Scientist: The target is a Francisella protein from the family "glycosyltransferase sugar-binding region containing DXD motif".

Target sequence: MLNVDIIRSRFIRIIGNIVKLVSKLFHKIFPKKRFTLPSYSKPLIKTKKESNVPRIIWQTNFTNKVTLPLYVNYLFNRFMAPRYEYRFMDNDAVDKYIAENHPEALSAYKKLTVGAAKADLWRLLAIYKNGGLYIDMDGCLVARPEKFLKKNNEMFIKAKHRKQTDESKKYYATNYFFAAAPNNAKIKEYIDIILKNIEANRSDLGVWYLTGPGVMEAIMNNENTTFRHSRETCIQGAFTSDYFQYIDKPNAHWTKTANKDILES

Starting minibinder: SKDRDRLERFFLRIVVELIFVAIIVMYKLDNADDDDDDSLTDDEQQELFEKIIEEMPKLVGDGSGDVKELRALARKVMAIF

Here is the predicted structure of the unmutated complex.
Amino acid sequence: MLNVDIIRSRFIRIIGNIVKLVSKLFHKIFPKKRFTLPSYSKPLIKTKKESNVPRIIWQTNFTNKVTLPLYVNYLFNRFMAPRYEYRFMDNDAVDKYIAENHPEALSAYKKLTVGAAKADLWRLLAIYKNGGLYIDMDGCLVARPEKFLKKNNEMFIKAKHRKQTDESKKYYATNYFFAAAPNNAKIKEYIDIILKNIEANRSDLGVWYLTGPGVMEAIMNNENTTFRHSRETCIQGAFTSDYFQYIDKPNAHWTKTANKDILES
Amino acid sequence: SKDRDRLERFFLRIVVELIFVAIIVMYKLDNADDDDDDSLTDDEQQELFEKIIEEMPKLVGDGSGDVKELRALARKVMAIF
Repeated sequence: MLNVDIIRSRFIRIIGNIVKLVSKLFHKIFPKKRFTLPSYSKPLIKTKKESNVPRIIWQTNFTNKVTLPLYVNYLFNRFMAPRYEYRFMDNDAVDKYIAENHPEALSAYKKLTVGAAKADLWRLLAIYKNGGLYIDMDGCLVARPEKFLKKNNEMFIKAKHRKQTDESKKYYATNYFFAAAPNNAKIKEYIDIILKNIEANRSDLGVWYLTGPGVMEAIMNNENTTFRHSRETCIQGAFTSDYFQYIDKPNAHWTKTANKDILES
Repeated sequence: SKDRDRLERFFLRIVVELIFVAIIVMYKLDNADDDDDDSLTDDEQQELFEKIIEEMPKLVGDGSGDVKELRALARKVMAIF
């Protein structure tokens, strides 16, 4: 018996692989062509229905000028979430947003040197204050938000450890997608831990455990957190790859920075 | 040149059609799986498809011929279901 969620994910990955192939040829012919993401876009379809999670999709990238597969991924998510407004911030916009809206976090934020760590903190601050859905640039909705949110105040995701045989460790919480109403208590705790560790100069933790999924796993992988499997909610890399994402900023991947260098001295 | 513009539009059209087909299929799989969970009404689904048909040709250019072709594609894909 086939699981429809598995069918959806497999179908999207097939289409995405074709998009990647076409986009590789496209950018060989038009290597400088880029597409502009809007900083704001209103919902495609209006609704009067209330939602505990505000209908806002949040994304960030170092630039709003993206390659074809990233732009296609953006369009696909907009069409899967047509009742949602869209908000995008590049690096300068994130800096400004935090300075203006989160002065309590600004000192710690300024100590971060790695874009991924900055984005890890920013997504929590934005969702804590405003609510909505955060999706990494390479995240792809495989279900409509209404289907997985319903009346929930939050939705976090777990991804499967392929090599893990211990059932209690088969899945891990990850932060490339999450949704919440404003003032989520677990997000507040996550923020507080990040700020504390930055102020204590805990660069020894590395990005993963300073700001990333390691913190989320420690706090949120419990019975009091609403989780869903990533393959039923939001998958990574269906339409795009590291090549297309970082073609204009080589060595931007967070694994390229040594732990000792992730915080300002 | 006109030849480079035509080639650019060709690639973008392929991508536009792939995404439109993907969206139609995703919504049809939802209807088969879920009966009443905040699904788009027929009117809302039609409104969404018209917005896709209107917005996607802007990626490739003037879009007037592309709109007619996208509607024809939607009809063919819908007929499978």

Every structure and outcome discussed here is computed rather than measured.

The first step makes the binder edits R4E and I52M. What happens?

Colleague: R4, in the binder's first helix, hydrogen-bonds to the backbone of target I29 and rests against F30. I52, in the second helix, touches target F79. Predicted binding is about the same, so the starting design remains the parent sequence. E4 only grazes target F30, while M52 still meets F79. The arginine's hydrogen bond seems dispensable.

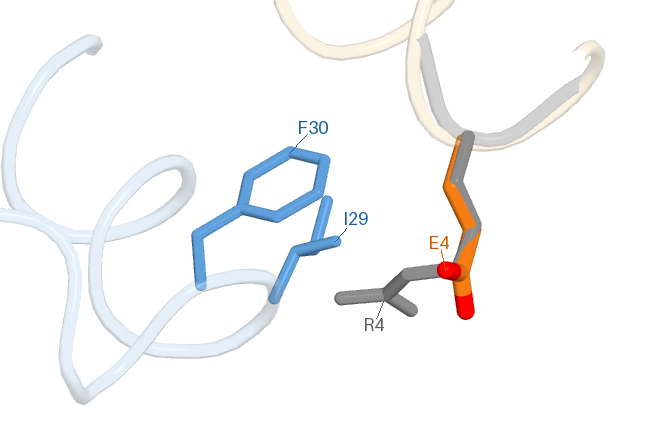
R4E beside target I29 and F30, with the old side chain gray, the new one orange and target residues blue. Dashes in these pictures mark polar contacts in a single prediction; the discussion ignores those that don't recur across predictions.

Scientist: What about M26L with L29Y?

Colleague: Binder M26 lies against target R8, I12, F76, M80 and V142, while binder L29 just brushes target V4 and R8. The variant is expected to bind about as well as the parent sequence, and neither edit is kept. L26 covers much of the same patch and adds a backbone hydrogen bond to target R8, whereas Y29 finds no lasting partner. Leucine is probably an adequate hydrophobic substitute for methionine here.

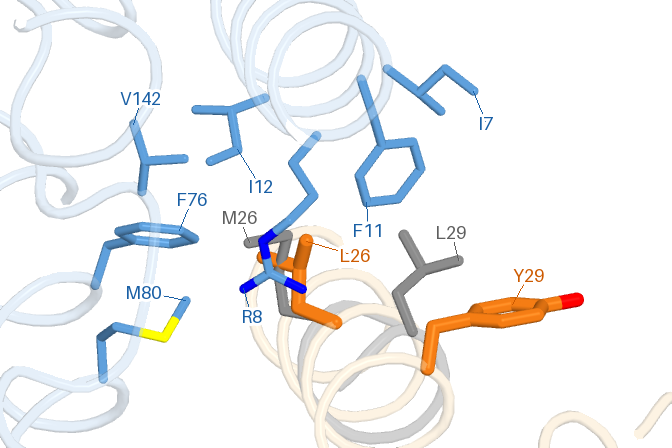
M26L and L29Y with target I7, R8, F11, I12, F76, M80 and V142.

Scientist: How do L48I and V60F fare?

Colleague: L48, in the second helix, touches target P82, and V60 sits in a loop without steady target contact. This design is expected to be a stronger binder and becomes the parent sequence. I48 reaches target I45 and F79 as well as P82, and binder F20 and Y27 also settle against F79. F60 stays out of the interface. Isoleucine's branching may suit this hydrophobic patch, though the pairing prevents crediting either edit alone.

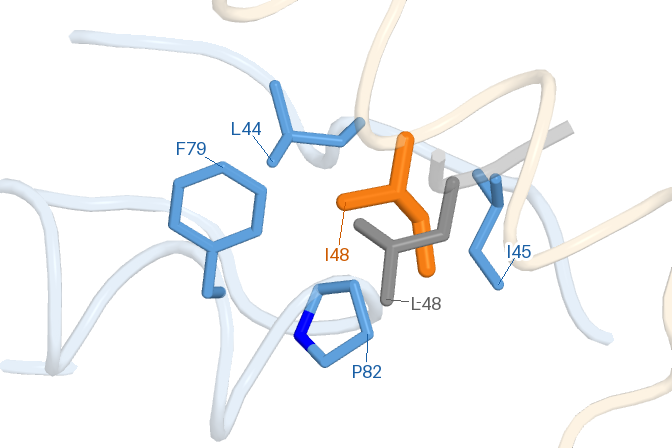
L48I among target L44, I45, F79 and P82.

Scientist: And E8G with K51E?

Colleague: Binder E8 lies against target F26 and F30 and forms a salt bridge with K33. Binder K51 touches target L44 and hydrogen-bonds to its backbone. Little change in binding is predicted, so the parent sequence stands. Those polar links disappear, but E51 still touches target L44 and binder D5 now meets target F30, which may partly compensate.

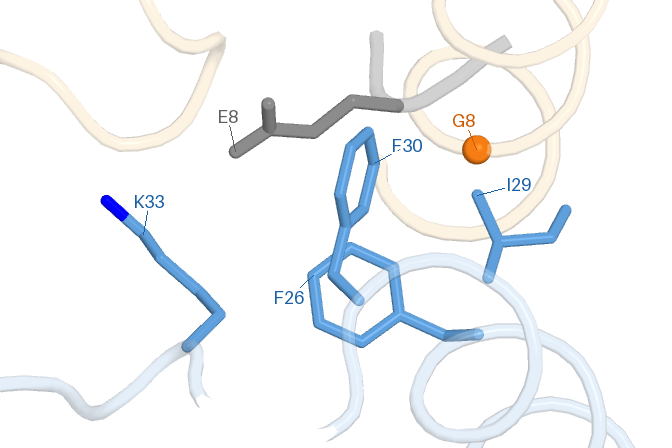
E8G near target F26, I29, F30 and K33.

Scientist: What comes of M26E and D37S?

Colleague: M26 occupies the patch around target R8, I12 and M80. D37, in the loop between the binder's helices, holds target K49 through a salt bridge and a backbone hydrogen bond. Expected binding stays level, and the edits are set aside. S37 scarcely reaches K49, while E26 keeps touching target I12 and M80 and pairs with R8. That nearby positive charge may explain why an acid is tolerated.

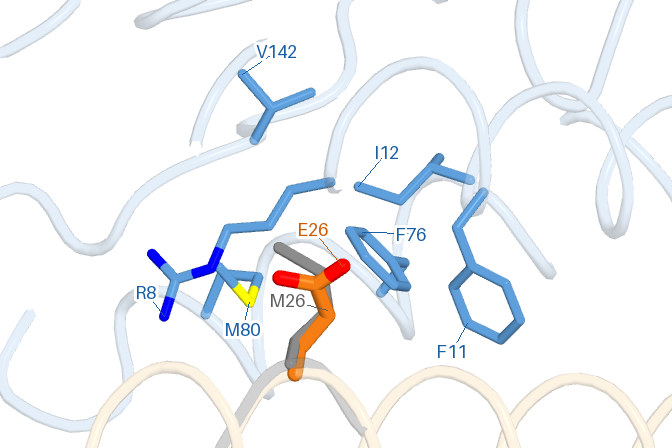
M26E with target R8, F11, I12, F76, M80 and V142.

Scientist: The next step combines R4N and E44Q.

Colleague: R4 contacts target I29 and F30. E44, in the second helix, touches target I45 and forms a salt bridge with R83. The result is expected to be neither a stronger nor a weaker binder, leaving the parent sequence in place. N4 only skims target F30. Q44 loses the salt bridge but stays against target I45, so its similar shape may be enough.

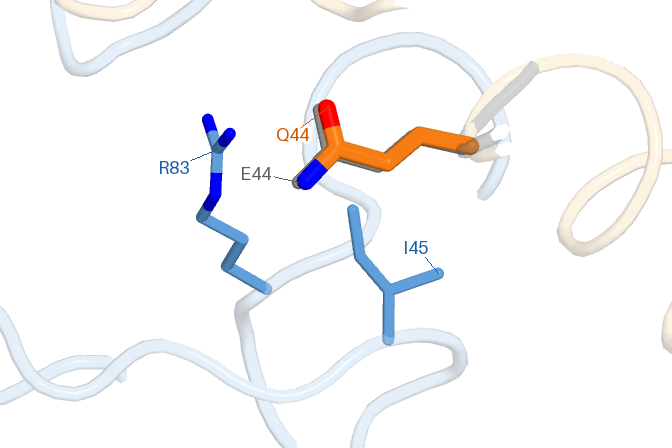
E44Q beside target I45 and R83.

Scientist: What do F11I and M56A do?

Colleague: Binder F11 spans target V22, L25, F26 and I29, and binder M56 touches target L75. Predicted binding hardly moves, and neither edit carries forward. I11 retains only target F26, while A56 meets target Y71. New contacts from binder K58 to target R34 and F35 might offset the lost packing.

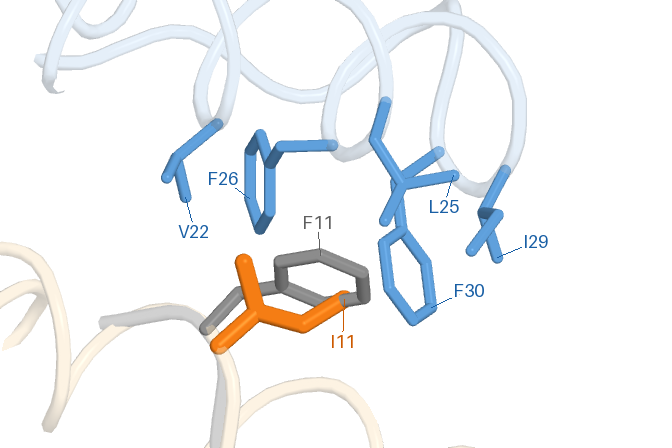
F11I facing target V22, L25, F26, I29 and F30.

Scientist: Suppose R4E is paired with D35N?

Colleague: R4 has its hydrogen bond to target I29, and binder loop residue D35 lightly brushes target K147. Binding is expected to be much the same, so the parent sequence is retained. E4 loses the hydrogen bond, and N35 has no stable partner. Apparently neither original side chain contributes much.

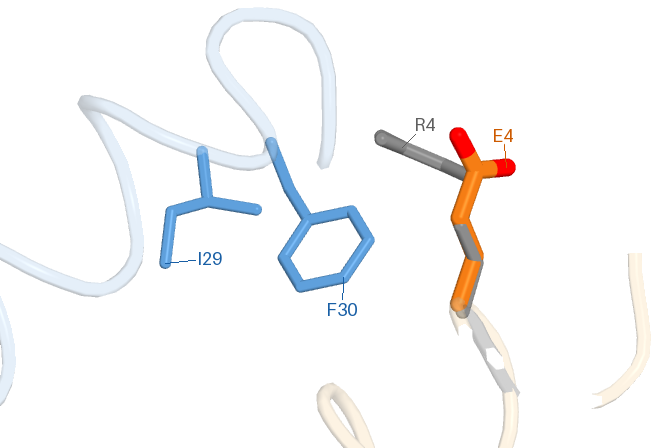
R4E next to target I29 and F30.

Scientist: What about I52W and L59Y?

Colleague: Both sit in the second helix, I52 against target L44, R78 and F79, and L59 against target F35 and Y71. A weaker binder is expected, and the edits are dropped. W52 keeps only F79 and Y59 only Y71, while binder I19 and F20 lose target F79. The larger rings may disturb the fit of the helices, though either edit could be responsible.

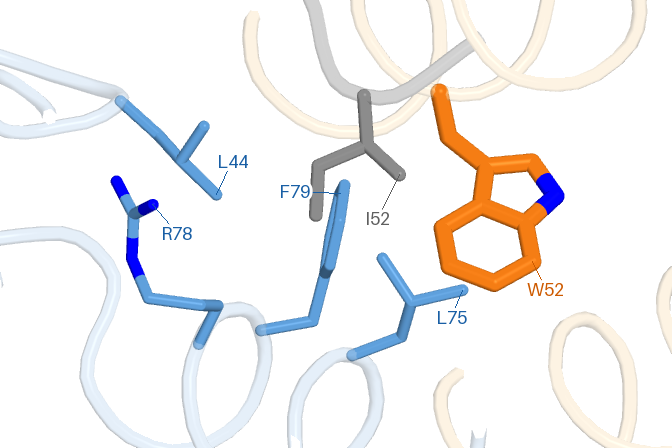
I52W among target L44, L75, R78 and F79.

Scientist: And R4F with I48W?

Colleague: R4 meets target I29 and F30, while I48 nestles among target I45, F79 and P82. This variant is expected to be a far weaker binder, so the parent sequence stays. F4 hardly reaches target F30. W48 touches target P82 and hydrogen-bonds to the F79 backbone, but loses I45, and binder I19 and F20 come away from F79. Since other edits at position 4 are tolerated, excess bulk at 48 is the likelier cause.

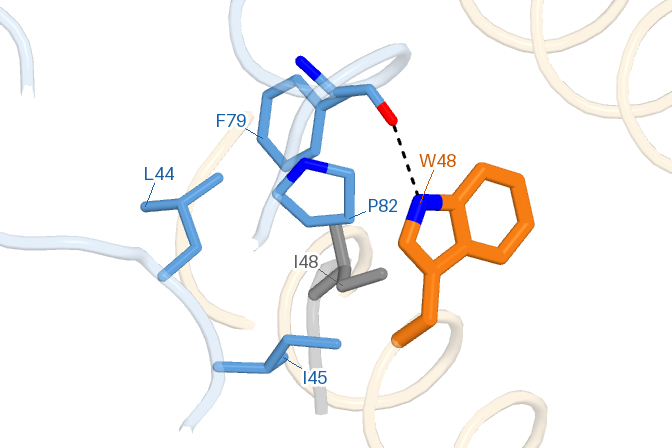
I48W with target L44, I45, F79 and P82.

Scientist: How does the step with F11Y and I19T turn out?

Colleague: Binder F11 covers target V22, L25, F26 and I29. Further along the first helix, I19 touches target V72, F79 and F239. The expectation is a weaker binder, and the pair is not kept. Y11 preserves the ring's contacts, but T19 holds only target V72. A smaller, polar side chain probably suits that hydrophobic surface poorly, although the tyrosine hydroxyl could also carry a cost.

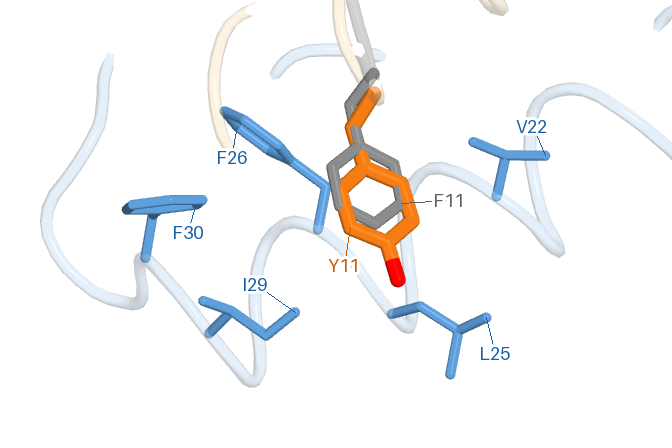
F11Y facing target V22, L25, F26, I29 and F30.

Scientist: What follows from D33E and E44I?

Colleague: Binder loop residue D33 forms a salt bridge with target R8, and binder E44 engages target I45 and R83. Together the edits are expected to give a weaker binder, so both are discarded. E33 keeps its salt bridge but approaches the negative target D5. I44 loses R83 and scarcely meets I45. Charge repulsion or lost packing could explain it, as the earlier E44Q step suggests that the R83 bridge alone matters little.

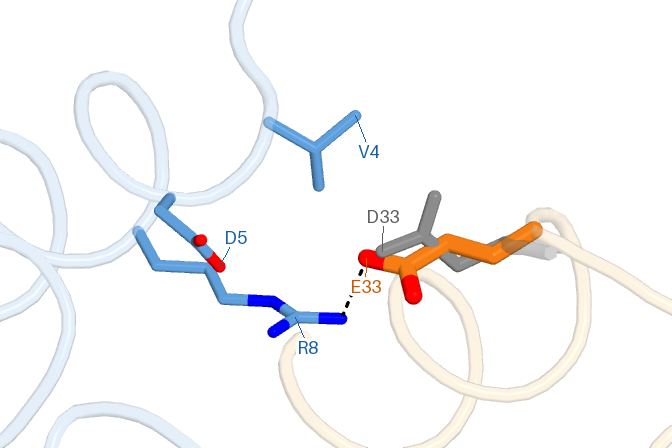
D33E near target V4, D5 and R8.

Scientist: What about Y27E with D37N?

Colleague: Y27, in the first helix, lies against target F79 and hydrogen-bonds to its backbone, while D37 holds target K49. A much weaker binder is expected, and the parent sequence is unchanged. E27 pairs with target R144 instead, N37 only grazes K49, and binder I19 loses target F79 and F239. Because the D37S step tolerates a similar loss at K49, removing the tyrosine is probably the main cost.

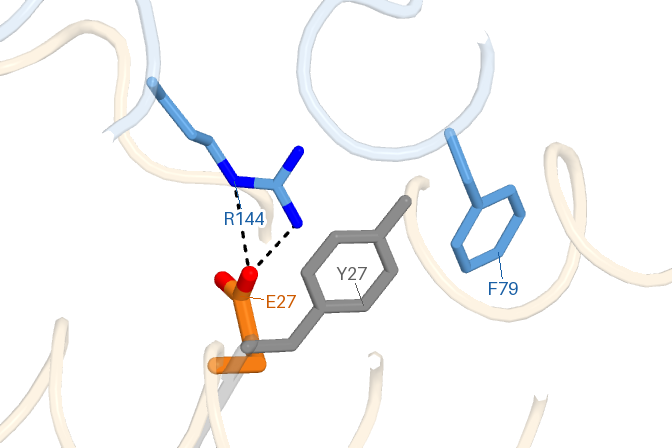
Y27E with target F79 and R144.

Scientist: And V25F with D36F?

Colleague: V25, in the first helix, touches target F11, while binder loop residue D36 has no consistent contact. This design is expected to be a stronger binder and becomes the parent sequence. F25 reaches target I7 as well as F11, and F36 lies against target R144, E146 and K147. The rings plausibly bury more surface, with F36 using the hydrocarbon parts of charged side chains, but their contributions cannot be separated.

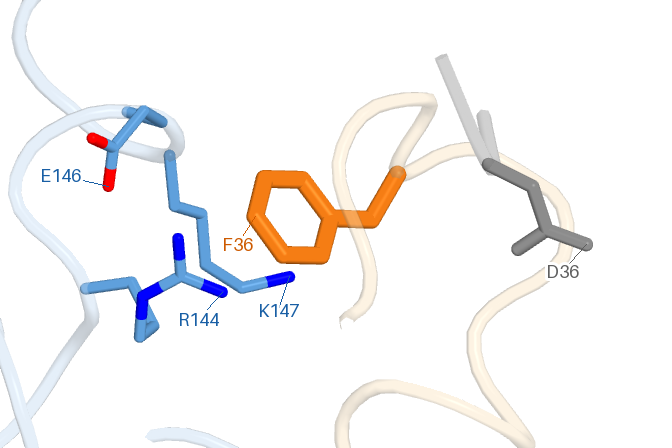
D36F beside target R144, E146 and K147.

Scientist: Which design is best overall?

Colleague: The one carrying V25F, D36F, L48I and V60F. It is expected to be a far stronger binder than the starting design, and its interface is predicted with confidence.

Final sequence: SKDRDRLERFFLRIVVELIFVAIIFMYKLDNADDDFDDSLTDDEQQEIFEKIIEEMPKLFGDGSGDVKELRALARKVMAIF

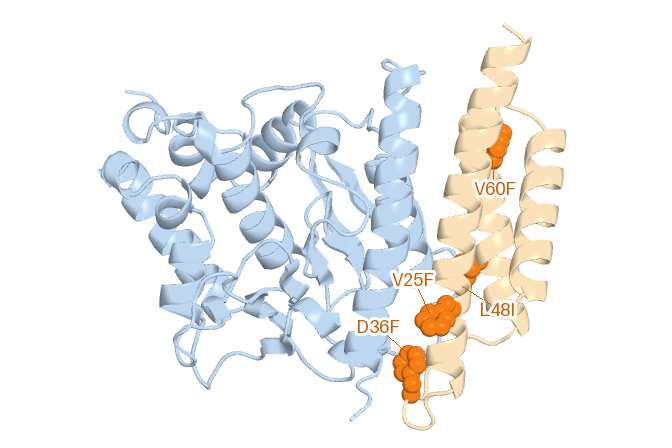
The final complex, with the target pale blue, the binder pale orange and the side chains changed by V25F, D36F, L48I and V60F as orange spheres.

Scientist: So what does this target want from a binder?

Colleague: The predictions favor a long hydrophobic face on the first helix, where binder F11, L12, V15, L18, I19, I23 and M26 meet the target's helices. Target F79 appears central, surrounded by binder I19, F20, I23, Y27, I48, F49 and I52. There the preferred designs have isoleucine at 19, 48 and 52, and at 27 a tyrosine that both packs and hydrogen-bonds. Phenylalanines at 25 and 36, favored as a pair, extend the interface.

Binder positions 4, 8, 11, 26, 37 and 51 tolerate some substitution, and 44 accepts glutamate or glutamine. With the caution that the edits come in pairs, the predictions argue against tryptophan at 48 or 52, a small polar residue at 19, an acid close to target D5, and trading the tyrosine at 27 for a salt bridge.